# Reading the interface of a minibinder against UPF0260 protein HLUCCA12_16030

The target is UPF0260 protein HLUCCA12_16030 from Pseudomonadota.

Target sequence: MMRHRFWETVPLNRMTPQEWEALCDGCGKCCLNKLEDADTGEVFFTRIACRLFDDASCRCGNYAIRKSLVPECVVLTPDTLSEIAYWMPRSCAYRRLNEGRGLADWHPLVSGDPDSVHRAGVSVRGQTLPEYEIPEEDWEDHIIEEEI

Starting binder: QRILAPVAEIIRGYGSLRQEVRDRFRRIRGGEPDEDHRGRRRGNGDSRRFIRLFRLHRRIVRAQERIEQTDDEELQEELLAEIETAIAQLEAL

Co-folded model of the target and the binder:
Amino acid sequence: MMRHRFWETVPLNRMTPQEWEALCDGCGKCCLNKLEDADTGEVFFTRIACRLFDDASCRCGNYAIRKSLVPECVVLTPDTLSEIAYWMPRSCAYRRLNEGRGLADWHPLVSGDPDSVHRAGVSVRGQTLPEYEIPEEDWEDHIIEEEI
Amino acid sequence: QRILAPVAEIIRGYGSLRQEVRDRFRRIRGGEPDEDHRGRRRGNGDSRRFIRLFRLHRRIVRAQERIEQTDDEELQEELLAEIETAIAQLEAL
């Protein structure tokens, strides 16, 4: 069971697995490949997505076994969040809560509608290219200019 | 084949600019942290201005390539207008 408004009342490290997984807004951005500016440390997301990512559903196609298929995939846990939050999209619930910023109004837990993330223009649904189609030398052509 | 004068210079410089972007930006798969990056929260307008400059160059180069690949005069006029807009935006940076 999920506690009432647990994202406001339960510390991240004390959430149940069900509560923890429910924080994901389904935006798909964490599956995007990134470029880091070596001079400034700023991270830019590309529209190039992990080979397991299903663009139409905006979900990982093999979520349960993703580490077996893609060892470089990061499994987000309460213990690892603080180390990786700076790489996560600014819109991401996990990053927002780690920074004390609460959930956005379009988050499915707040709106009651799982599609609100897509209507808000936050998700990457229908907007990605699979990494096996794009040579690494071409990644910079696919940088997302909008604030992530 | 129609090439605006500023476009020729942009095309000539695009390969070097693209290589500079490639050298400056590290490729990252998944969320793997880079130890050199930790503690550096320095996002600044320099990075964003540089990306905008690169994308405007790329927009111009690709629109010119499409002009050269089509016989559709209406499309060519639309692409020329896109190039003129992008050049104006470059000059405003």
């Amino acid at each position: 069971m999920m506690r009432h408004r647990f994202w406001e009342t339960v510390p991240l490290n004390r959430m149940t697995p069900q509560e923890w997984e429910a924080l994901c807004d389904g935006c798909g951005k964490c599956c995007l490949n990134k470029l880091e500016d070596a001079d400034t440390g700023e991270v830019f997301f590309t529209r190039i997505a992990c080979r397991l990512f299903d663009d139409a559903s905006c979900r990982c196609g093999n979520y349960a076994i993703r580490k077996s298929l893609v060892p470089e995939c990061v499994v987000l846990t309460p213990d690892t969040l603080s180390e990786i939050a700076y790489w996560m999209p600014r819109s991401c619930a996990y990053r927002r809560l780690n920074e004390g910023r609460g959930l956005a109004d379009w988050h499915p837990l707040v709106s009651g509608d799982p599609d609100s993330v897509h209507r808000a223009g936050v998700s990457v649904r229908g907007q990605t290219l699979p990494e096996y189609e794009i040579p690494e030398e071409d990644w910079e052509d696919h940088i997302i200019e909008e604030e992530i | 084949q129609r090439i605006l004068a500023p476009v020729a210079e942009i095309i000539r410089g695009y390969g070097s600019l693209r290589q500079e972007v490639r050298d400056r930006f590290r490729r990252i798969r998944g969320g793997e942290p880079d130890e050199d990056h930790r503690g550096r929260r320095r996002g600044n307008g320099d990075s964003r201005r540089f990306i905008r400059l690169f994308r405007l160059h790329r927009r111009i180069v690709r629109a010119q390539e499409r002009i050269e690949q089509t016989d559709d005069e209406e499309l060519q006029e639309e692409l020329l207008a896109e190039i003129e807009t992008a050049i104006a935006q470059l000059e405003a940076l």

Every structure and outcome here is a computed prediction, unconfirmed by experiment.

## Phe25Lys

Is Phe25Lys likely to hurt the starting binder, our template? Yes, predicted binding falls sharply. On the binder's strand, Phe25 rests against target Leu35, Glu36, Asp37 and Phe44. The mutant cannot be placed reliably on the target, perhaps because a charge suits this partly oily patch poorly.

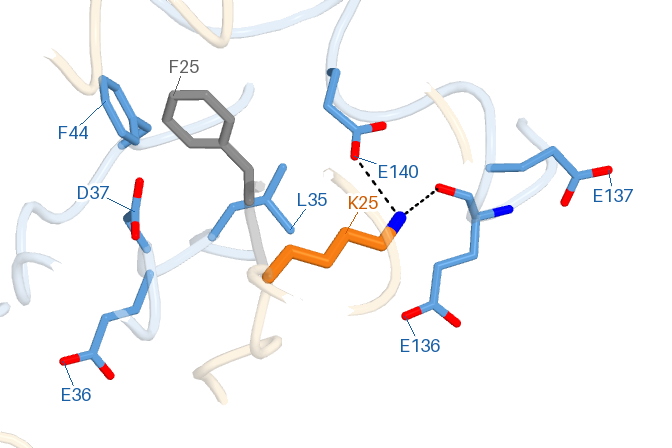
Phe25Lys, with the old side chain gray, the new one orange and target residues, including Leu35 and Phe44, blue. Each close-up shows one of several predicted models, with close polar atoms joined by dashes; the discussion ignores those that don't recur across predictions.

## Arg27Trp

Arg27Trp: good idea or bad? Good, since predicted affinity rises. This strand position gives up a salt bridge to target Glu140 and its contacts with Glu136, keeps Leu35 and Trp139, and adds Lys34 and Thr46. A broad ring probably fills the site better. This mutant becomes the template.

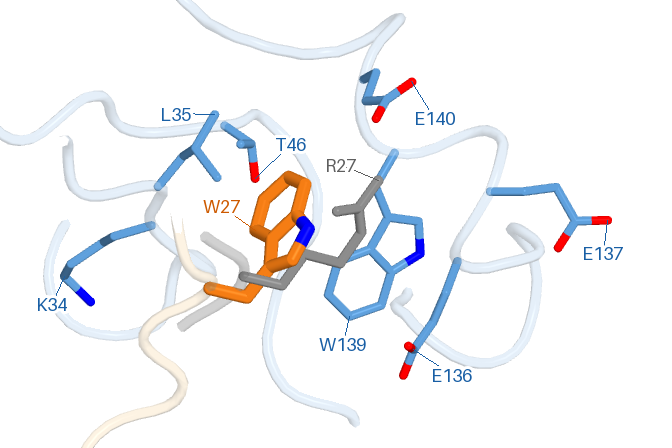
Arg27Trp beside target Lys34, Leu35, Thr46 and Trp139.

## Phe25Leu

Does Phe25Leu leave binding increased, decreased or unchanged? Decreased, by prediction. Leucine still meets target Leu35 and Asp37 but misses Glu36 and Phe44, suggesting that the position needs reach as well as oiliness.

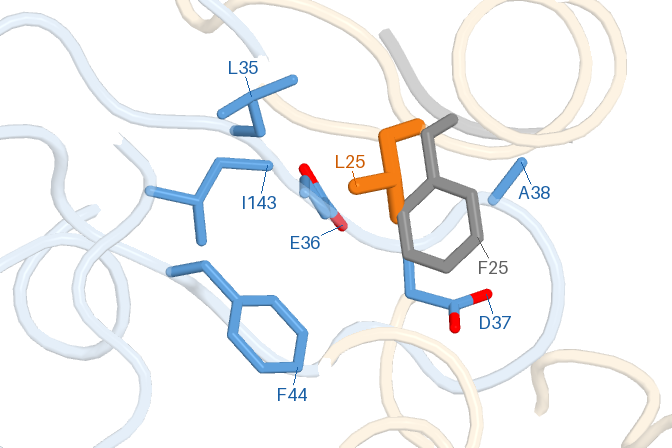
Phe25Leu beside target Leu35, Glu36, Asp37 and Phe44.

## Arg41Tyr and Arg58Lys

What do Arg41Tyr and Arg58Lys do to target engagement? Little change is predicted. In the binder's loop, residue 41 moves from target Tyr86 to Thr40. On its second helix, Lys58 loses target Asp138 but still forms salt bridges with Glu140 and Asp141, which may suffice. Neither replacement is kept.

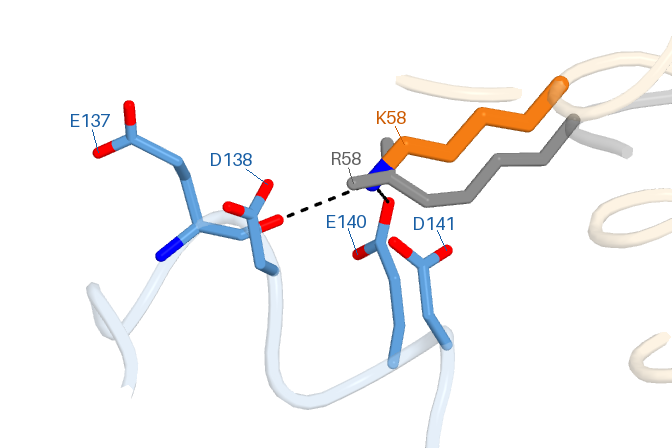
Arg58Lys beside target Glu137, Asp138, Glu140 and Asp141.

## Arg18Pro and Arg55Pro

Does the mutant with Arg18Pro and Arg55Pro outperform the template? No, its predicted binding is far weaker. On the binder's first helix, residue 18 lets go of target Glu137 and Glu140. On the second, residue 55 loses its hydrogen bonds to the target backbone and its salt bridge with Glu145. Proline may also distort both helices, though the two effects cannot be separated.

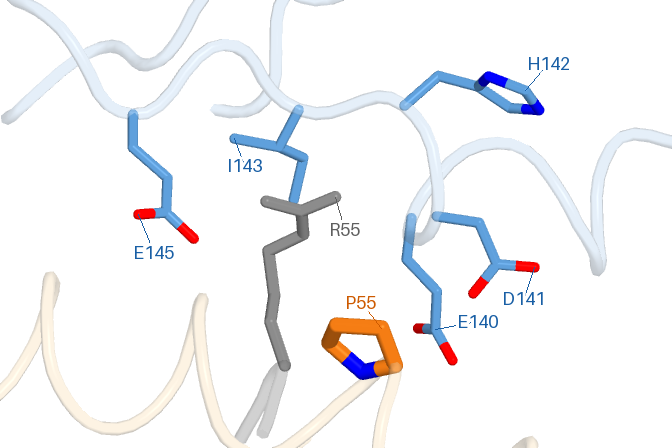
Arg55Pro beside target Glu140, Asp141, Ile143 and Glu145.

## Arg41Leu and Arg55Pro

Do Arg41Leu and Arg55Pro strengthen the binder's hold? No, the modelled hold is much weaker. Binder residue 41 leaves target Tyr86 and only grazes Asp39, Thr40 and Gly41, while binder Pro55 just brushes target Glu140. A helical proline is again suspect, but leucine may share the blame.

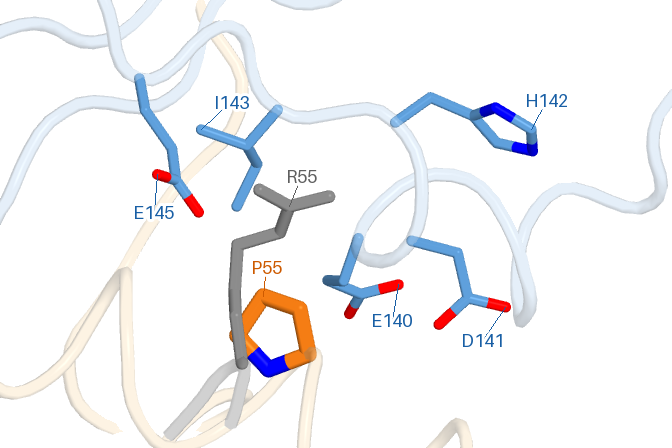
Arg55Pro with target Glu140, Asp141, His142, Ile143 and Glu145.

## Arg29Gln

Should we expect Arg29Gln to hurt? No, the predicted interaction stays about the same. This loop arginine forms salt bridges with target Glu72, Glu131 and Glu136, whereas glutamine merely skims Asn33, Glu72 and Cys73. The contacts do not explain why this costs so little. The template keeps arginine.

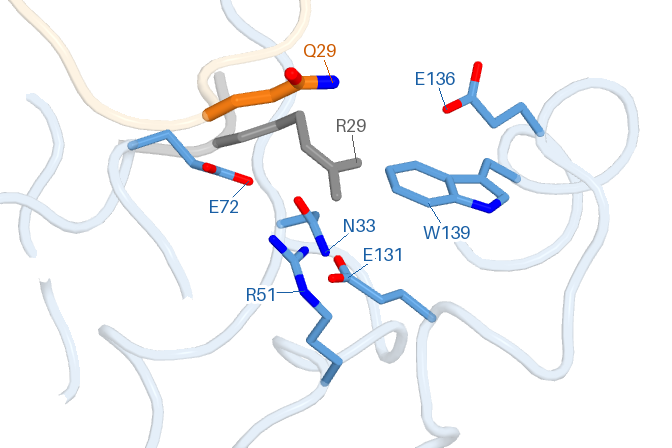
Arg29Gln beside target Asn33, Glu72, Glu131 and Glu136.

## Ser47His

Is Ser47His a good idea? No, computed binding drops steeply. From the binder's second helix, serine hydrogen-bonds to target Asp37 and Thr40. Histidine loses both and bonds to Glu42 instead, so its ring is probably too bulky for serine's niche.

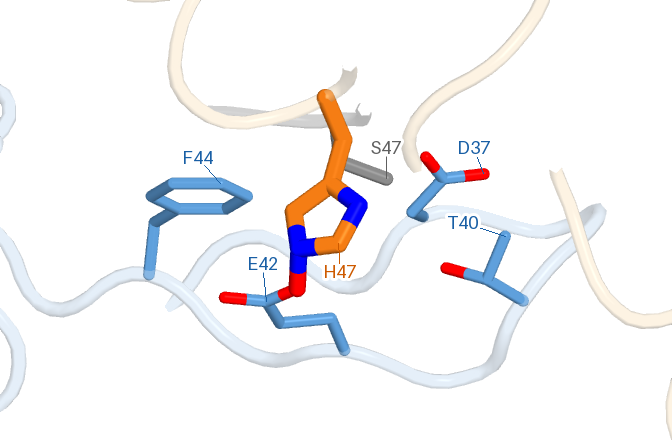
Ser47His beside target Asp37, Thr40, Glu42 and Phe44.

## Arg48Met and Arg55Asn

With Arg48Met and Arg55Asn, is binding up, down or unchanged? Essentially unchanged in the prediction, so the template stays. These helix positions lose salt bridges to target Glu42 and Glu145. Other contacts may compensate: methionine lies along target Phe44 and Glu145 through Glu147, while asparagine hydrogen-bonds to Glu145 and the Ile143 backbone.

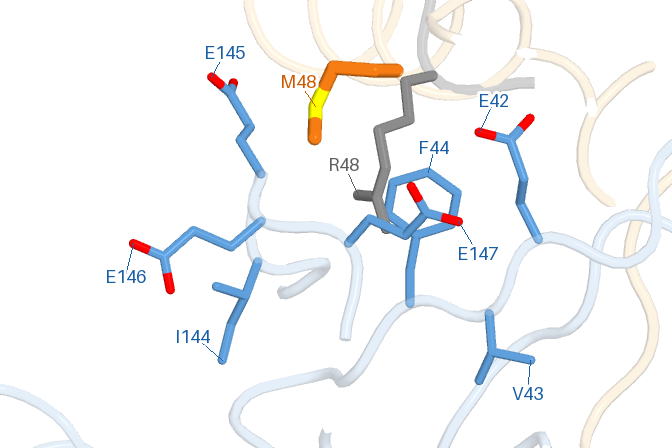
Arg48Met beside target Glu42, Phe44, Glu145 and Glu147.

## Gly30Asn and His37Arg

What follows from the loop replacements Gly30Asn and His37Arg? No real change in predicted engagement. Asn30 settles against target Cys50 and Val70, and binder Arg37 forms a salt bridge with target Glu36 and a hydrogen bond with Tyr86. These added contacts bring no evident benefit, and neither replacement is kept.

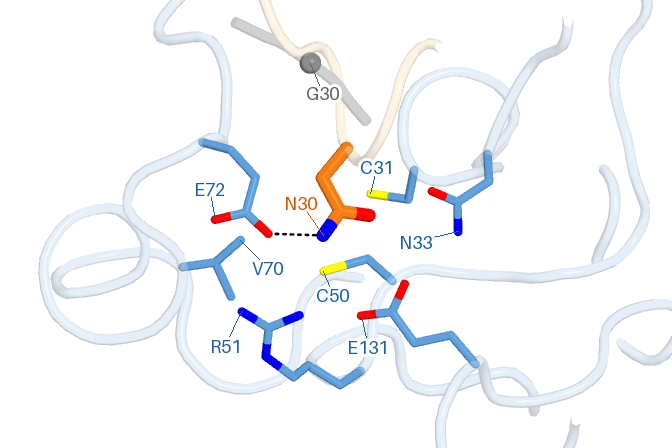
Gly30Asn beside target Cys50, Val70 and Glu72.

## His37Tyr

Does the His37Tyr mutant beat the template? No, they are predicted to be on par, and histidine stays. Tyrosine keeps touching target Tyr86 but drops the hydrogen bond to Glu36, suggesting that this loop bond matters little.

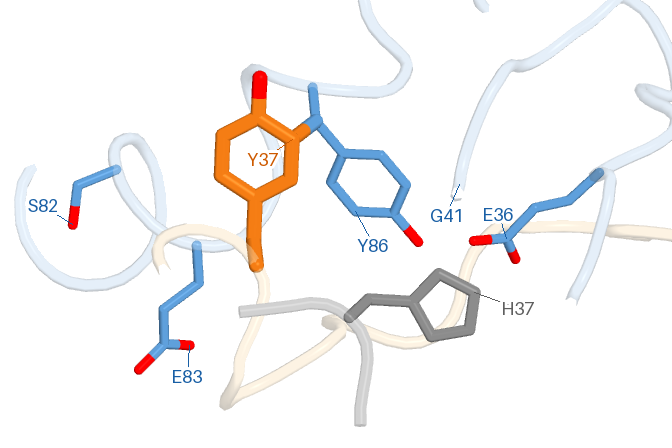
His37Tyr beside target Glu36 and Tyr86.

## Arg41Leu and Arg48Asn

Do Arg41Leu and Arg48Asn tighten the grip? No, predicted binding weakens greatly. Binder residue 41 trades target Tyr86 for Gly41. Binder Asn48 retains target Phe44 but loses Glu42, Glu145 and Glu147. Since methionine is tolerated here, asparagine may be too short, although both mutants containing Arg41Leu fare badly, leaving the cause open.

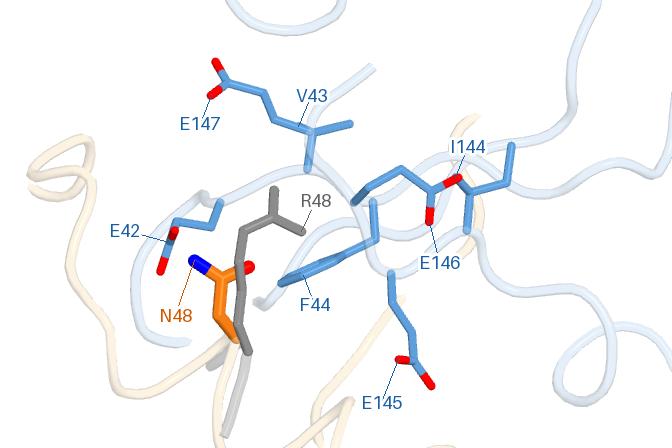
Arg48Asn beside target Glu42, Phe44, Glu145 and Glu147.

## Ile28Phe and Arg55Val

Are Ile28Phe and Arg55Val likely to hurt? No, they are predicted to help. Phe28 keeps the strand's backbone bond to target Lys34 and extends its packing to Leu35, Val43 and Trp87. Binder Val55 sheds arginine's polar bonds and simply leans on target Glu145. The wider nonpolar contact is a plausible reason, but neither replacement is tested alone. Both enter the template.

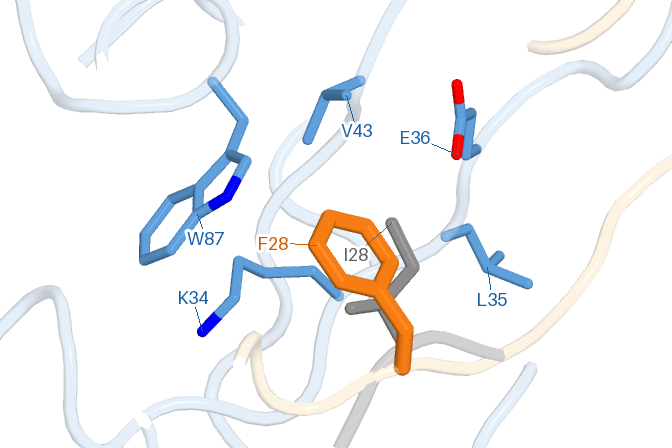
Ile28Phe beside target Lys34, Leu35, Val43 and Trp87.

## Phe25Met

Phe25Met: good move or bad? Neither, as modelled binding holds steady. Methionine reaches target Leu35, Glu36, Asp37 and Phe44 just as the ring does, probably because it is longer than leucine. The template keeps phenylalanine.

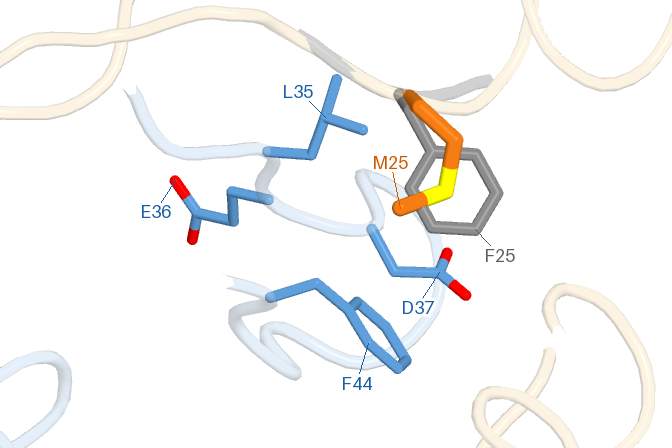
Phe25Met beside target Leu35, Glu36, Asp37 and Phe44.

## Trp27Asn and Glu35Asn

Do Trp27Asn and Glu35Asn raise binding, lower it or leave it alone? They lower it greatly, by prediction. Asn27 keeps target Trp139 and hydrogen-bonds to Glu136, but abandons Asn33, Leu35 and Thr46. The binder's loop residue 35 has no lasting target contact in either form, so the missing ring is the likelier cause.

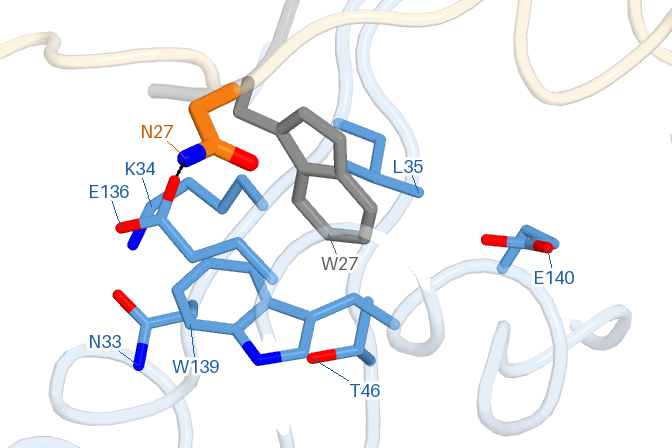
Trp27Asn beside target Asn33, Leu35, Thr46, Glu136 and Trp139.

## Arg26Glu and Val55Ala

What would you expect from Arg26Glu and Val55Ala? The prediction is weaker engagement. Strand residue 26 keeps its backbone bond to target Glu36, but the salt bridge goes and the like charges may repel. Binder Phe28 also slips off target Lys34, Leu35 and Val43. Alanine still touches target Glu145, though it could contribute to the loss.

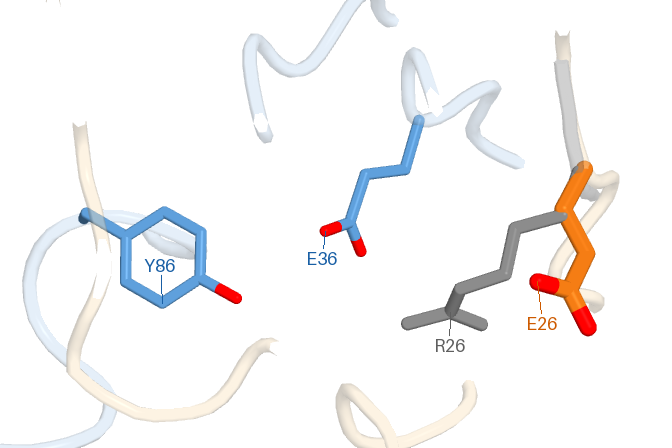
Arg26Glu beside target Glu36 and Tyr86.

## Arg24Tyr and Ser47Asn

Does the mutant with Arg24Tyr and Ser47Asn surpass the template? No, its predicted binding falls far short. Ending the binder's first helix, residue 24 keeps its backbone bond to target Ala38 but loses salt bridges to Asp37 and Asp39. Binder Asn47 hydrogen-bonds to target Asp37 and Glu42, missing Thr40. Either loss could matter.

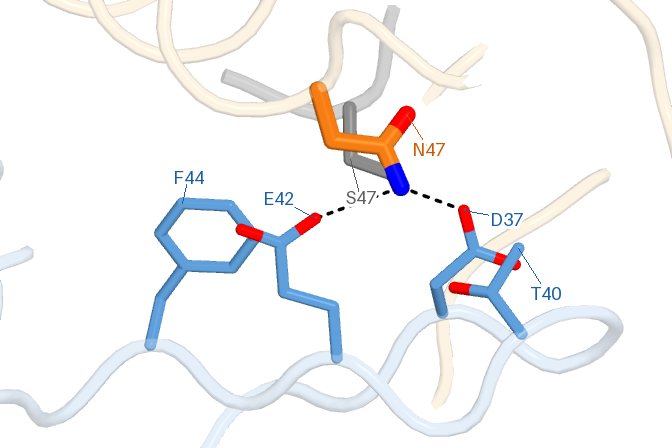
Ser47Asn beside target Asp37, Thr40, Glu42 and Phe44.

## Arg27Trp, Ile28Phe and Arg55Val together

The best design carries these three replacements and is predicted to bind far better than the start, with a confidently modelled interface.

Final binder: QRILAPVAEIIRGYGSLRQEVRDRFRWFRGGEPDEDHRGRRRGNGDSRRFIRLFVLHRRIVRAQERIEQTDDEELQEELLAEIETAIAQLEAL

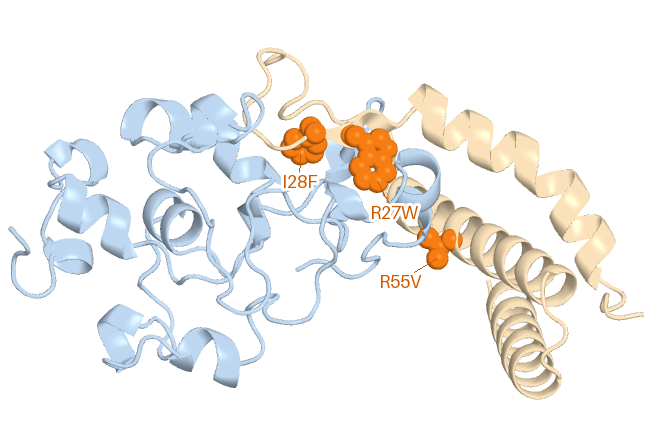
The whole complex, target pale blue and binder pale orange, with the Arg27Trp, Ile28Phe and Arg55Val side chains as orange spheres.

So what does this target want? The predictions favor a binder strand that pairs with the backbone of target Lys34 and Glu36 and carries large nonpolar side chains. That means phenylalanine or methionine at binder position 25 to reach target Phe44, tryptophan at 27 against target Leu35 and Trp139, and phenylalanine at 28 toward target Val43 and Trp87, the last supported only alongside valine at 55.

Around the strand, they favor a small hydrogen-bonding serine at binder position 47 and, more tentatively, positive charges at 24, 26 and 58 facing the target's acids, plus a long side chain at 48. Binder loop positions 29, 30 and 37 appear forgiving.

They disfavor lysine or leucine at 25 and histidine at 47. Judging from paired replacements only, they also disfavor a small polar residue at 27, an acid at 26, leucine at 41 and proline within the contacting helices.